A tryptophan, the only one in its chain, marks the binding site on this target, a DUF2384 domain-containing protein from a Gemmatimonadota bacterium. Two methionines, a glycine-rich loop and the hydrophobic end of the chain complete the surface facing a 73-residue helical minibinder.

Target sequence: MDNSSIPNGKHMKHSKPGSGSEVYPLLVREGAVAAVRSGLAFSALDDVAGAAGVGRLALARVIGLPSTTLARRRKAGSLSSEESDRLVRVARLVSMVHEMMGGNEVAARRWLRDSHELLEGESPLERASTEVGGREVEQIIGRLAHGVFS

Starting binder: MIEFLEDLVEAYEEKGNTEKANQAKKNLKAVKEAKKKKAKTKEEFIKIFKEANGKASEEQAQAMADLYFAIYQ

Folding the sequences together gives this model.
Amino acid sequence: MDNSSIPNGKHMKHSKPGSGSEVYPLLVREGAVAAVRSGLAFSALDDVAGAAGVGRLALARVIGLPSTTLARRRKAGSLSSEESDRLVRVARLVSMVHEMMGGNEVAARRWLRDSHELLEGESPLERASTEVGGREVEQIIGRLAHGVFS
Amino acid sequence: MIEFLEDLVEAYEEKGNTEKANQAKKNLKAVKEAKKKKAKTKEEFIKIFKEANGKASEEQAQAMADLYFAIYQ
Repeated sequence: MDNSSIPNGKHMKHSKPGSGSEVYPLLVREGAVAAVRSGLAFSALDDVAGAAGVGRLALARVIGLPSTTLARRRKAGSLSSEESDRLVRVARLVSMVHEMMGGNEVAARRWLRDSHELLEGESPLERASTEVGGREVEQIIGRLAHGVFS
Repeated sequence: MIEFLEDLVEAYEEKGNTEKANQAKKNLKAVKEAKKKKAKTKEEFIKIFKEANGKASEEQAQAMADLYFAIYQ
């Protein structure tokens, strides 16, 4: 098959992550800054939601995408630049949890959803709805991974 | 913090990664010991933690102390 017809066409692949640890690296491969500025493909929302073990609506809430806007974004095929930037930050956290759990996707998804007292009863994913909350969770992950595994 | 370490033990046991599950278990035990002895400072925590987990590096003990006191302060 001639590569020139496939890389230019509608079949240009949207590389789905094979594991939750890959959802962030795939979003930030070469050209990612321009892609975020232009708006990520709407399917990226579903990819991150799947890796996080939540539905599309739940992840949309985390990145500040109202349900009334969600249908329009789906129809347009892309997210806004601001929504894309938030999605990349959430994806980074999701991938970090999968890596911390050694690729155990069940454990990673559970950890992301479960409420924790030290997060004032929020889940890590809920905490990530603000940039400050997401950084708090990333610091916890970093200290756990560094302190337990060297 | 104890809850998070328990999550790590379970995650690695489920994967059959005995080495990392055991690393997490040693950390869990050492943190429980520091809590039992009511460590009040990072220095006290590190001493108790390293005694209970003799293979822990200074860097590992420091990371655990930072997390322990950030959570419970």

All structures and outcomes here come from computer models, and none has been checked in the laboratory. Residues numbered 99 and above belong to the target, and lower numbers to the binder. At the start, binder helix 1 lies against the tryptophan, W111, and the methionines, M100 and M101. Helix 2 meets V148 and F149, while helix 4 runs along I140, R143 and L144. Each trial mutates the template, the best design so far, and is compared with it.

The first trial is F4Y+Q60R. F4 nestles among the target's W111, H116, L118, I140 and L144, and Q60 hydrogen-bonds to the backbone of G147 and V148. The pair scores level with the template and is not kept. Y4 adds a hydrogen bond to H116 but leaves L118, while R60 reproduces the glutamine's contacts. Gains and losses may cancel, though the two mutations cannot be judged separately.

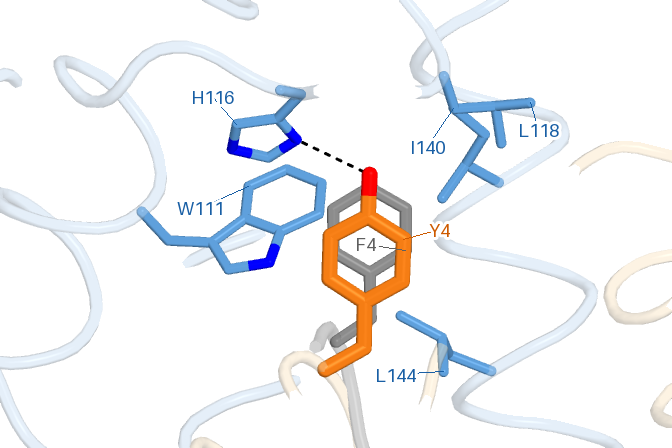
F4Y beside W111, H116, L118, I140 and L144, with the old side chain gray, the new one orange and target residues blue. Only one of the repeated predictions is pictured each time, with dashes for its possible hydrogen bonds; some don't hold up in repeat predictions, and the text doesn't count them.

K15N shortens a helix 1 lysine that rests on the target's N104. It makes no appreciable difference. The asparagine still touches N104 and adds a hydrogen bond to the G102 backbone, which may merely replace one it could make with water.

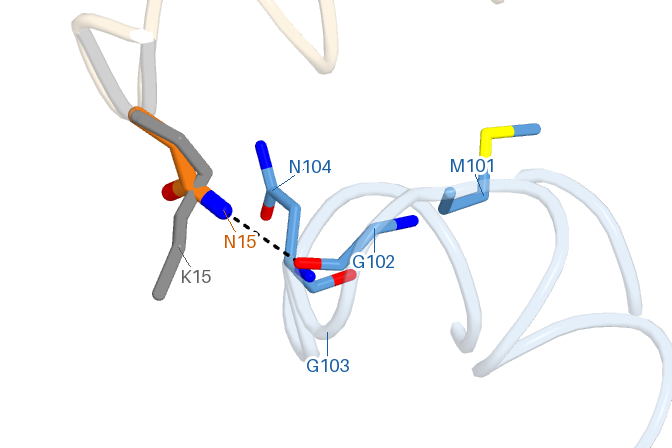
K15N with target residues M101, G102, G103 and N104.

Next comes E14D, at a glutamate that hydrogen-bonds to N104 and forms a salt bridge with R110. This mutation is expected to hurt. Aspartate loses both interactions and only grazes N104. It has the same charge but one fewer methylene, so reach is the likely problem, perhaps along with its poorer fit to a helix.

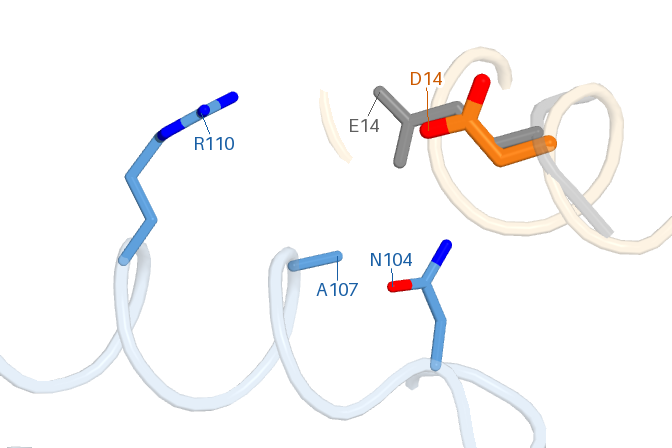
E14D with N104, A107 and R110 of the target.

In helix 2, N27A replaces an asparagine lying against V148. The design scores above the template and takes its place. A27 touches the same valine, now with a methyl group in place of a polar amide. That plausibly suits a hydrophobic neighbor better, and alanine also favors helices.

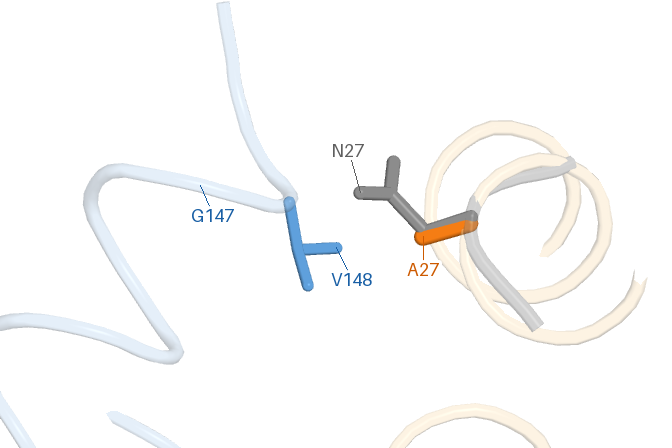
N27A next to the target's G147 and V148.

K20R alters another helix 2 residue, a lysine leaning on F149. The result is a tie, so lysine stays. Arginine meets the same ring, and either long side chain seems able to cover it.

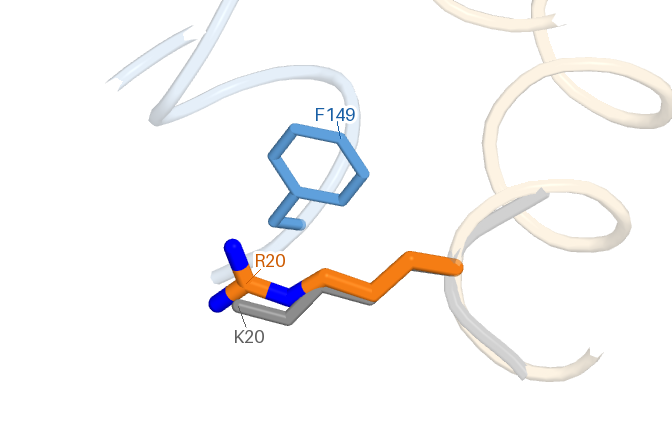
K20R and the target's F149.

M1Y puts an aromatic ring at the binder's first residue, which has no lasting contact with the target. It scores far below the template. The tyrosine does reach L144, so the contacts alone do not explain the drop. One possibility is that it crowds F4, L5 and other binder residues already using that leucine.

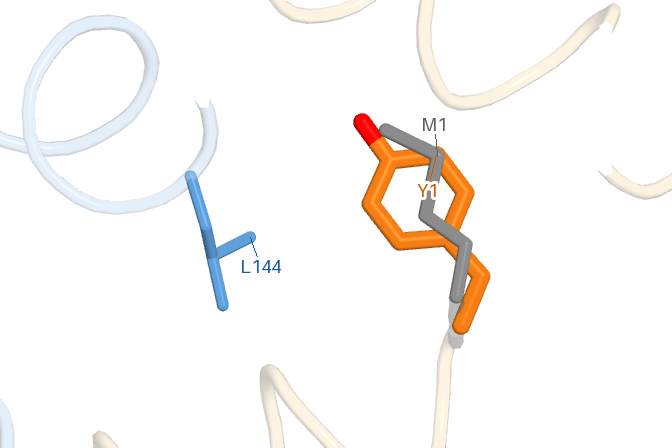
M1Y near the target's L144.

The following trial combines M1Y+E14D, changing both the free first residue and the glutamate bonded to N104. The combination is expected to hurt badly. Y1 only brushes L144, D14 hardly reaches N104, and D66 loses contact with R143. Each mutation was unfavorable alone, and neither rescues the other.

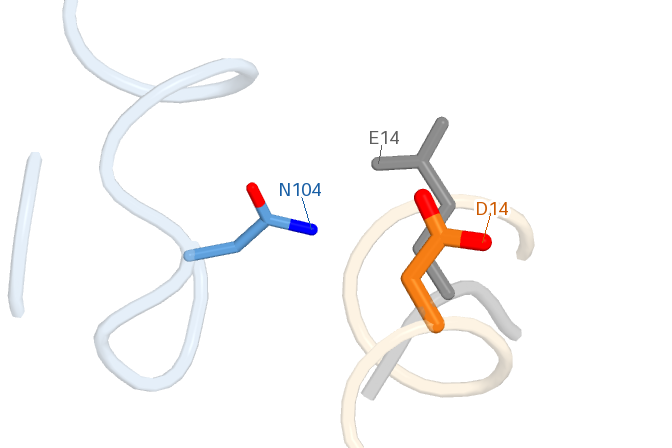
E14D, from the M1Y+E14D pair, beside N104.

A11L enlarges a helix 1 alanine that sits against M101 and hydrogen-bonds through its backbone to N104. The design falls far below the template. No reliable bound arrangement emerges, so there are no new contacts to read. The likely explanation is that helix 1 passes too close to the target here to accommodate leucine.

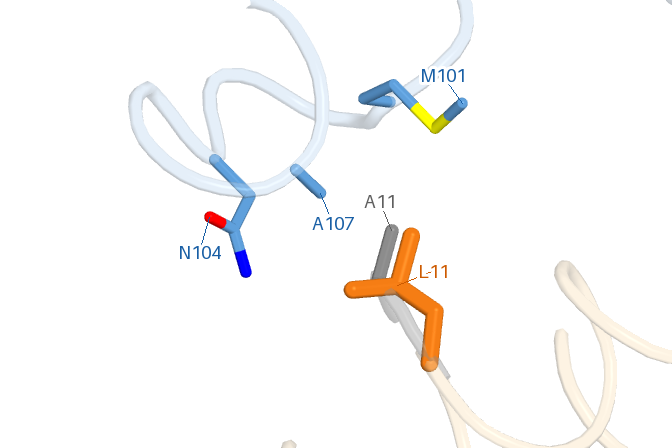
A11L with target residues M101, N104 and A107.

E10H changes a glutamate that, in the current template, only just reaches R110. It neither helps nor hurts in the prediction. Histidine makes no consistent contact, which suggests that the salt bridge seen here in the starting design is dispensable.

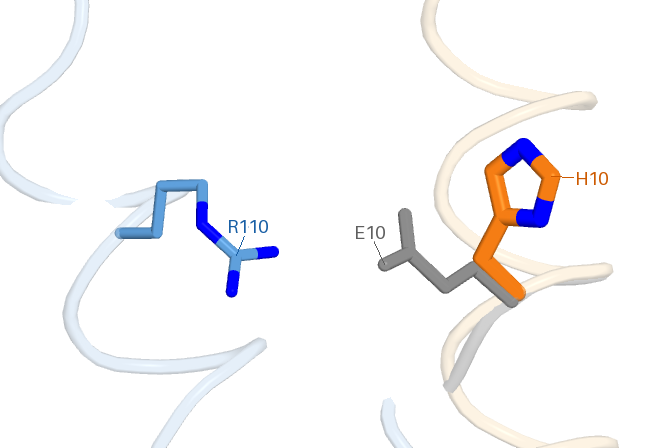
E10H and the target's R110.

Near the end of helix 4, I71V trims an isoleucine touching L118. The two designs score about alike, and the template stays. Valine retains the contact, so the extra carbon appears to contribute little.

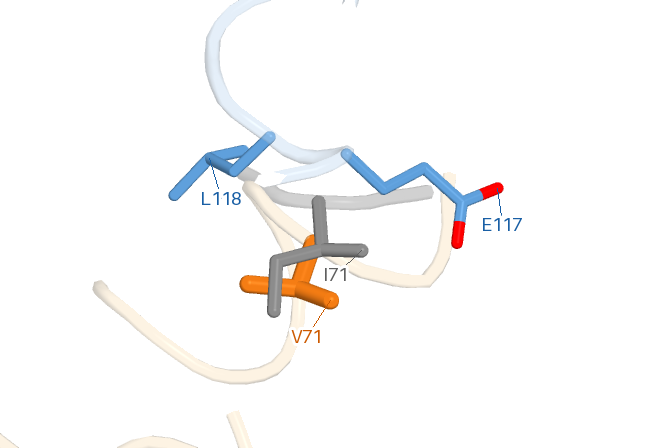
I71V beside the target's E117 and L118.

D7M+L8M changes two neighbors in helix 1. D7 lies on W111, and L8 on M100 and M101. Together the mutations are expected to help, and both enter the template. M7 covers W111 and R110, while M8 keeps both target methionines and extends to L144, V148 and F149. Y12 also gains a hydrogen bond to the E99 backbone. A nonpolar chain should suit the tryptophan better than a carboxylate, and a longer one could fill more space at position 8, but this trial cannot divide the credit.

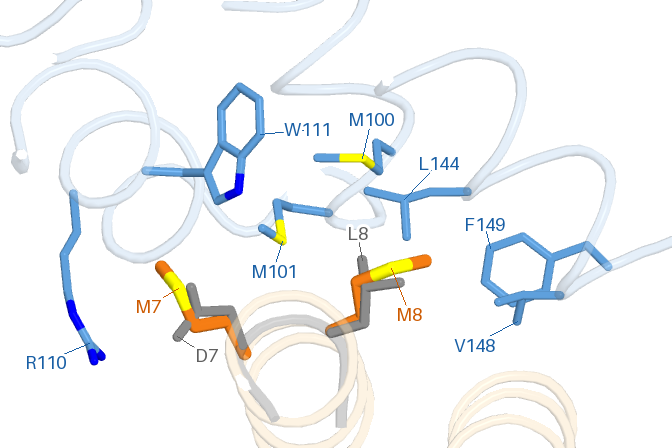
D7M+L8M among M100, M101, R110, W111, L144, V148 and F149.

I71A returns to the isoleucine on L118 and cuts it back to a methyl group. This design scores above the template and is carried forward. A71 scarcely touches L118, while M64 regains a contact with V148. Since valine made no difference, the benefit may come from removing the branched side chain altogether, which could steady the helix or let it settle differently. The contacts do not decide the matter.

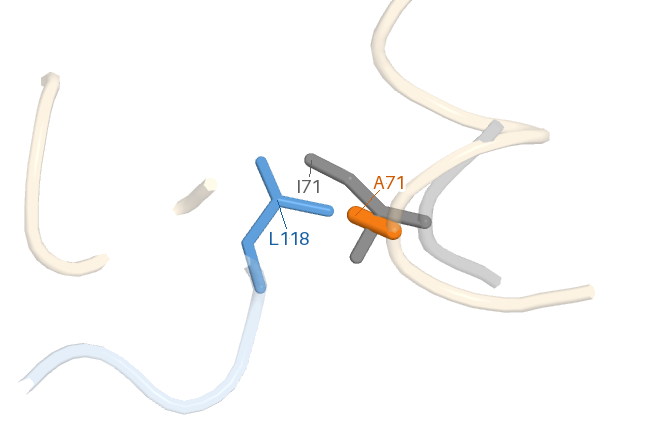
I71A and the target's L118.

Q60H places a ring where glutamine hydrogen-bonds to the G147 backbone and touches G147 and S150. The mutant scores below the template. Histidine bonds to the F149 backbone instead, and Q23 loses its bond to S150. The arginine tried earlier preserved the G147 bond, so a long, flexible donor probably fits this end of the target better than a rigid ring.

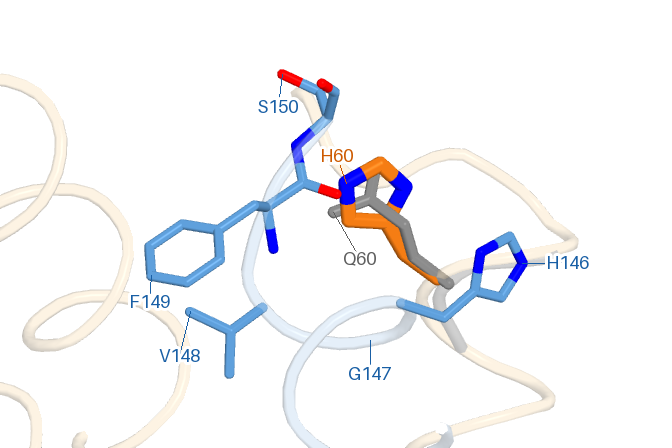
Q60H along the target's H146, G147, V148, F149 and S150.

M8L restores the original leucine where methionine now spans M100, M101, L144, V148 and F149. The outcome is essentially unchanged, and M8 remains. Leucine touches only the two methionines, so the wider reach seems optional. With M7 present in both designs, this points to D7M as the main source of the earlier pair's gain.

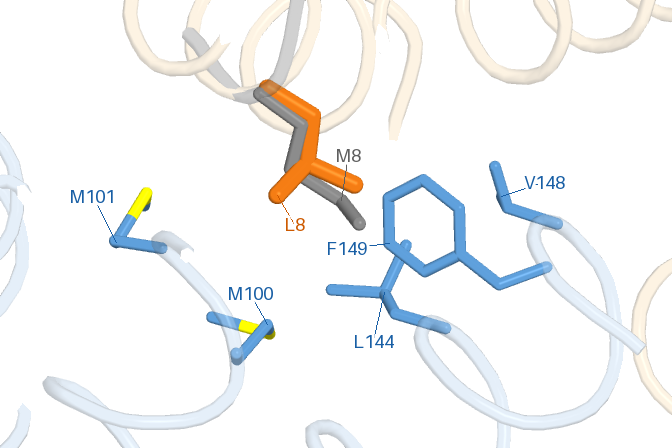
M8L with M100, M101, L144, V148 and F149 of the target.

E14Q removes the charge from the glutamate that hydrogen-bonds to N104. It scores on a par with the template and is set aside. Glutamine has the same length and keeps the bond. Taken with the aspartate result, this suggests that position 14 needs reach more than charge.

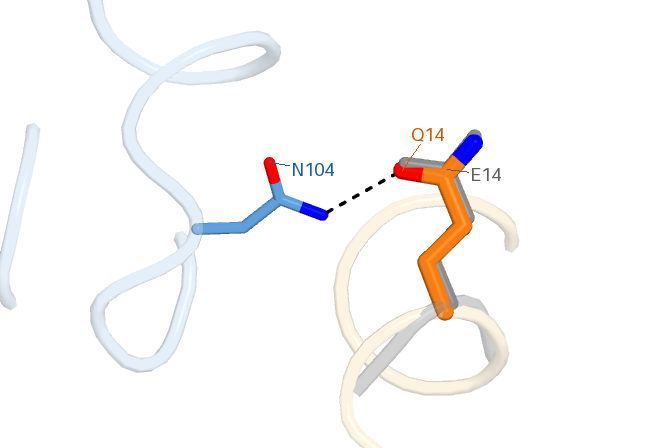
E14Q beside the target's N104.

A11Q+Y12H alters the stretch facing the target's glycine-rich loop. A11 sits on M101 and N104, while Y12 touches M100, M101, G102 and F149 and hydrogen-bonds to the backbone of E99, M100 and G102. The pair is expected to hurt severely. Q11 bonds to N104 and meets A107, but H12 keeps only F149, and none of the binder's residues 8, 11 and 12 now touches M101. Bulk at 11 may push the helix away, and histidine lacks the tyrosine's far-reaching hydroxyl. Either or both could be responsible.

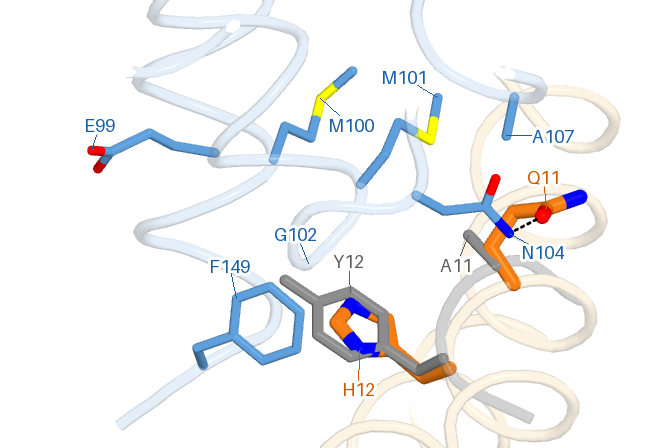
A11Q+Y12H with E99, M100, M101, G102, N104, A107 and F149.

A11K+Q23S changes the same alanine on M101 and N104, along with a glutamine that touches F149 and bonds to the S150 backbone. It scores well below the template, by a large margin. K11 meets M100 instead of its old partners, S23 keeps F149 but loses the bond, and contacts shift along helix 1. Q23S may contribute, but every design with a larger residue at 11 has fared very poorly, which implicates crowding there.

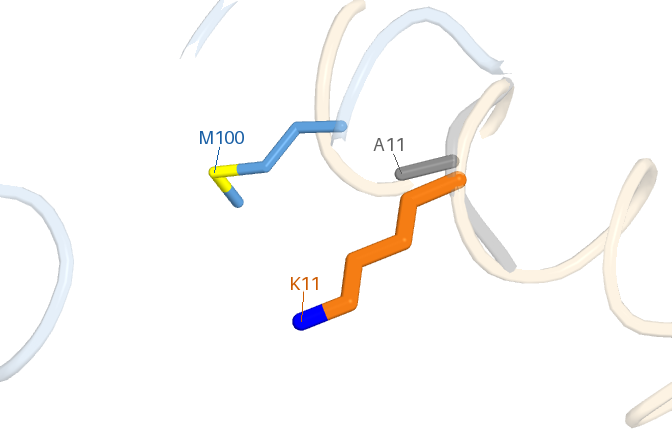
A11K near the target's M100, with the old binder superimposed on the new pose.

K20S+A70K shortens the lysine on F149 and lengthens a helix 4 alanine that grazes L118. No net change is predicted, and neither mutation is kept. S20 still touches F149, while K70 lies on L118 and I140 and forms a salt bridge with E136. Elsewhere, Q23 loses its bond to S150 and M64 leaves V148. These losses may offset the gains, or the salt bridge may be worth little against competition from water.

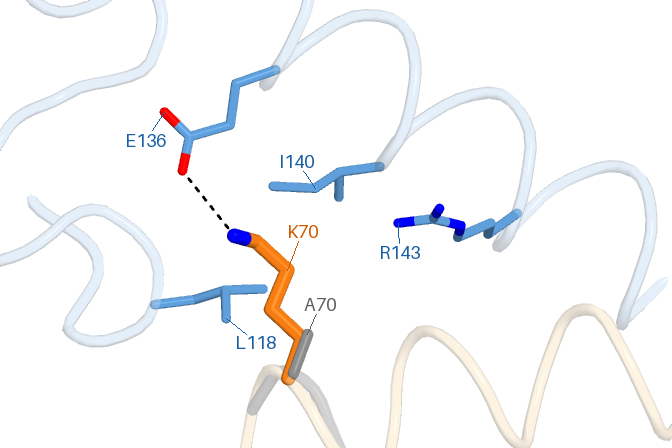
A70K with the target's L118, E136, I140 and R143.

M7L swaps one hydrophobic residue for another where methionine covers R110 and W111. It scores much the same as the template, so methionine stays. Leucine holds both contacts and adds M101 and A107. Nonpolar character seems to matter more here than exact shape.

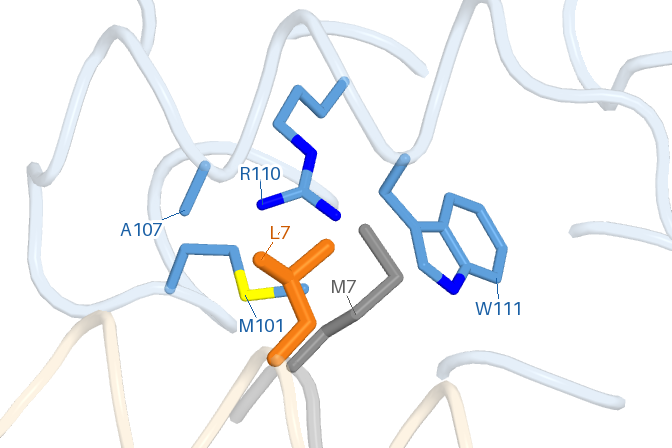
M7L among M101, A107, R110 and W111.

The best design overall carries D7M+L8M+N27A+I71A. It scores far above the starting binder, and its interface is predicted with confidence.

Final binder: MIEFLEMMVEAYEEKGNTEKANQAKKALKAVKEAKKKKAKTKEEFIKIFKEANGKASEEQAQAMADLYFAAYQ

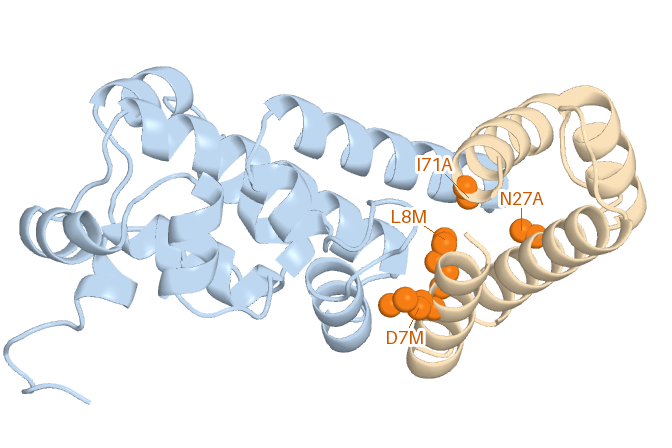
The final complex, with the target pale blue, the binder pale orange and side chains that differ from the start as orange spheres.

For this target, the predictions favor a largely hydrophobic helix 1 held close to the surface. F4 occupies the patch around W111, L118, I140 and L144, position 7 takes methionine or leucine against W111, and position 8 takes either against M100 and M101. Alanine at 11 appears to allow the close approach, with Y12 beside it bonding to the target's backbone, although that tyrosine was never changed alone. Position 14 wants glutamate or glutamine, long enough to reach N104.

On the other helices, the models prefer alanine at 27 against V148, a flexible donor such as glutamine at 60 for the G147 backbone, and alanine at 71. M64 and L67 supply further contact with L144, but were not varied. Positions 10, 15 and 20 look tolerant. The predictions argue against larger residues at 11, tyrosine at 1, aspartate at 14, histidine at 60 and, by inference, aspartate at 7. Extra contacts alone are a poor guide to predicted binding here, and the fit of each side chain to its space and neighbors seems to count for more.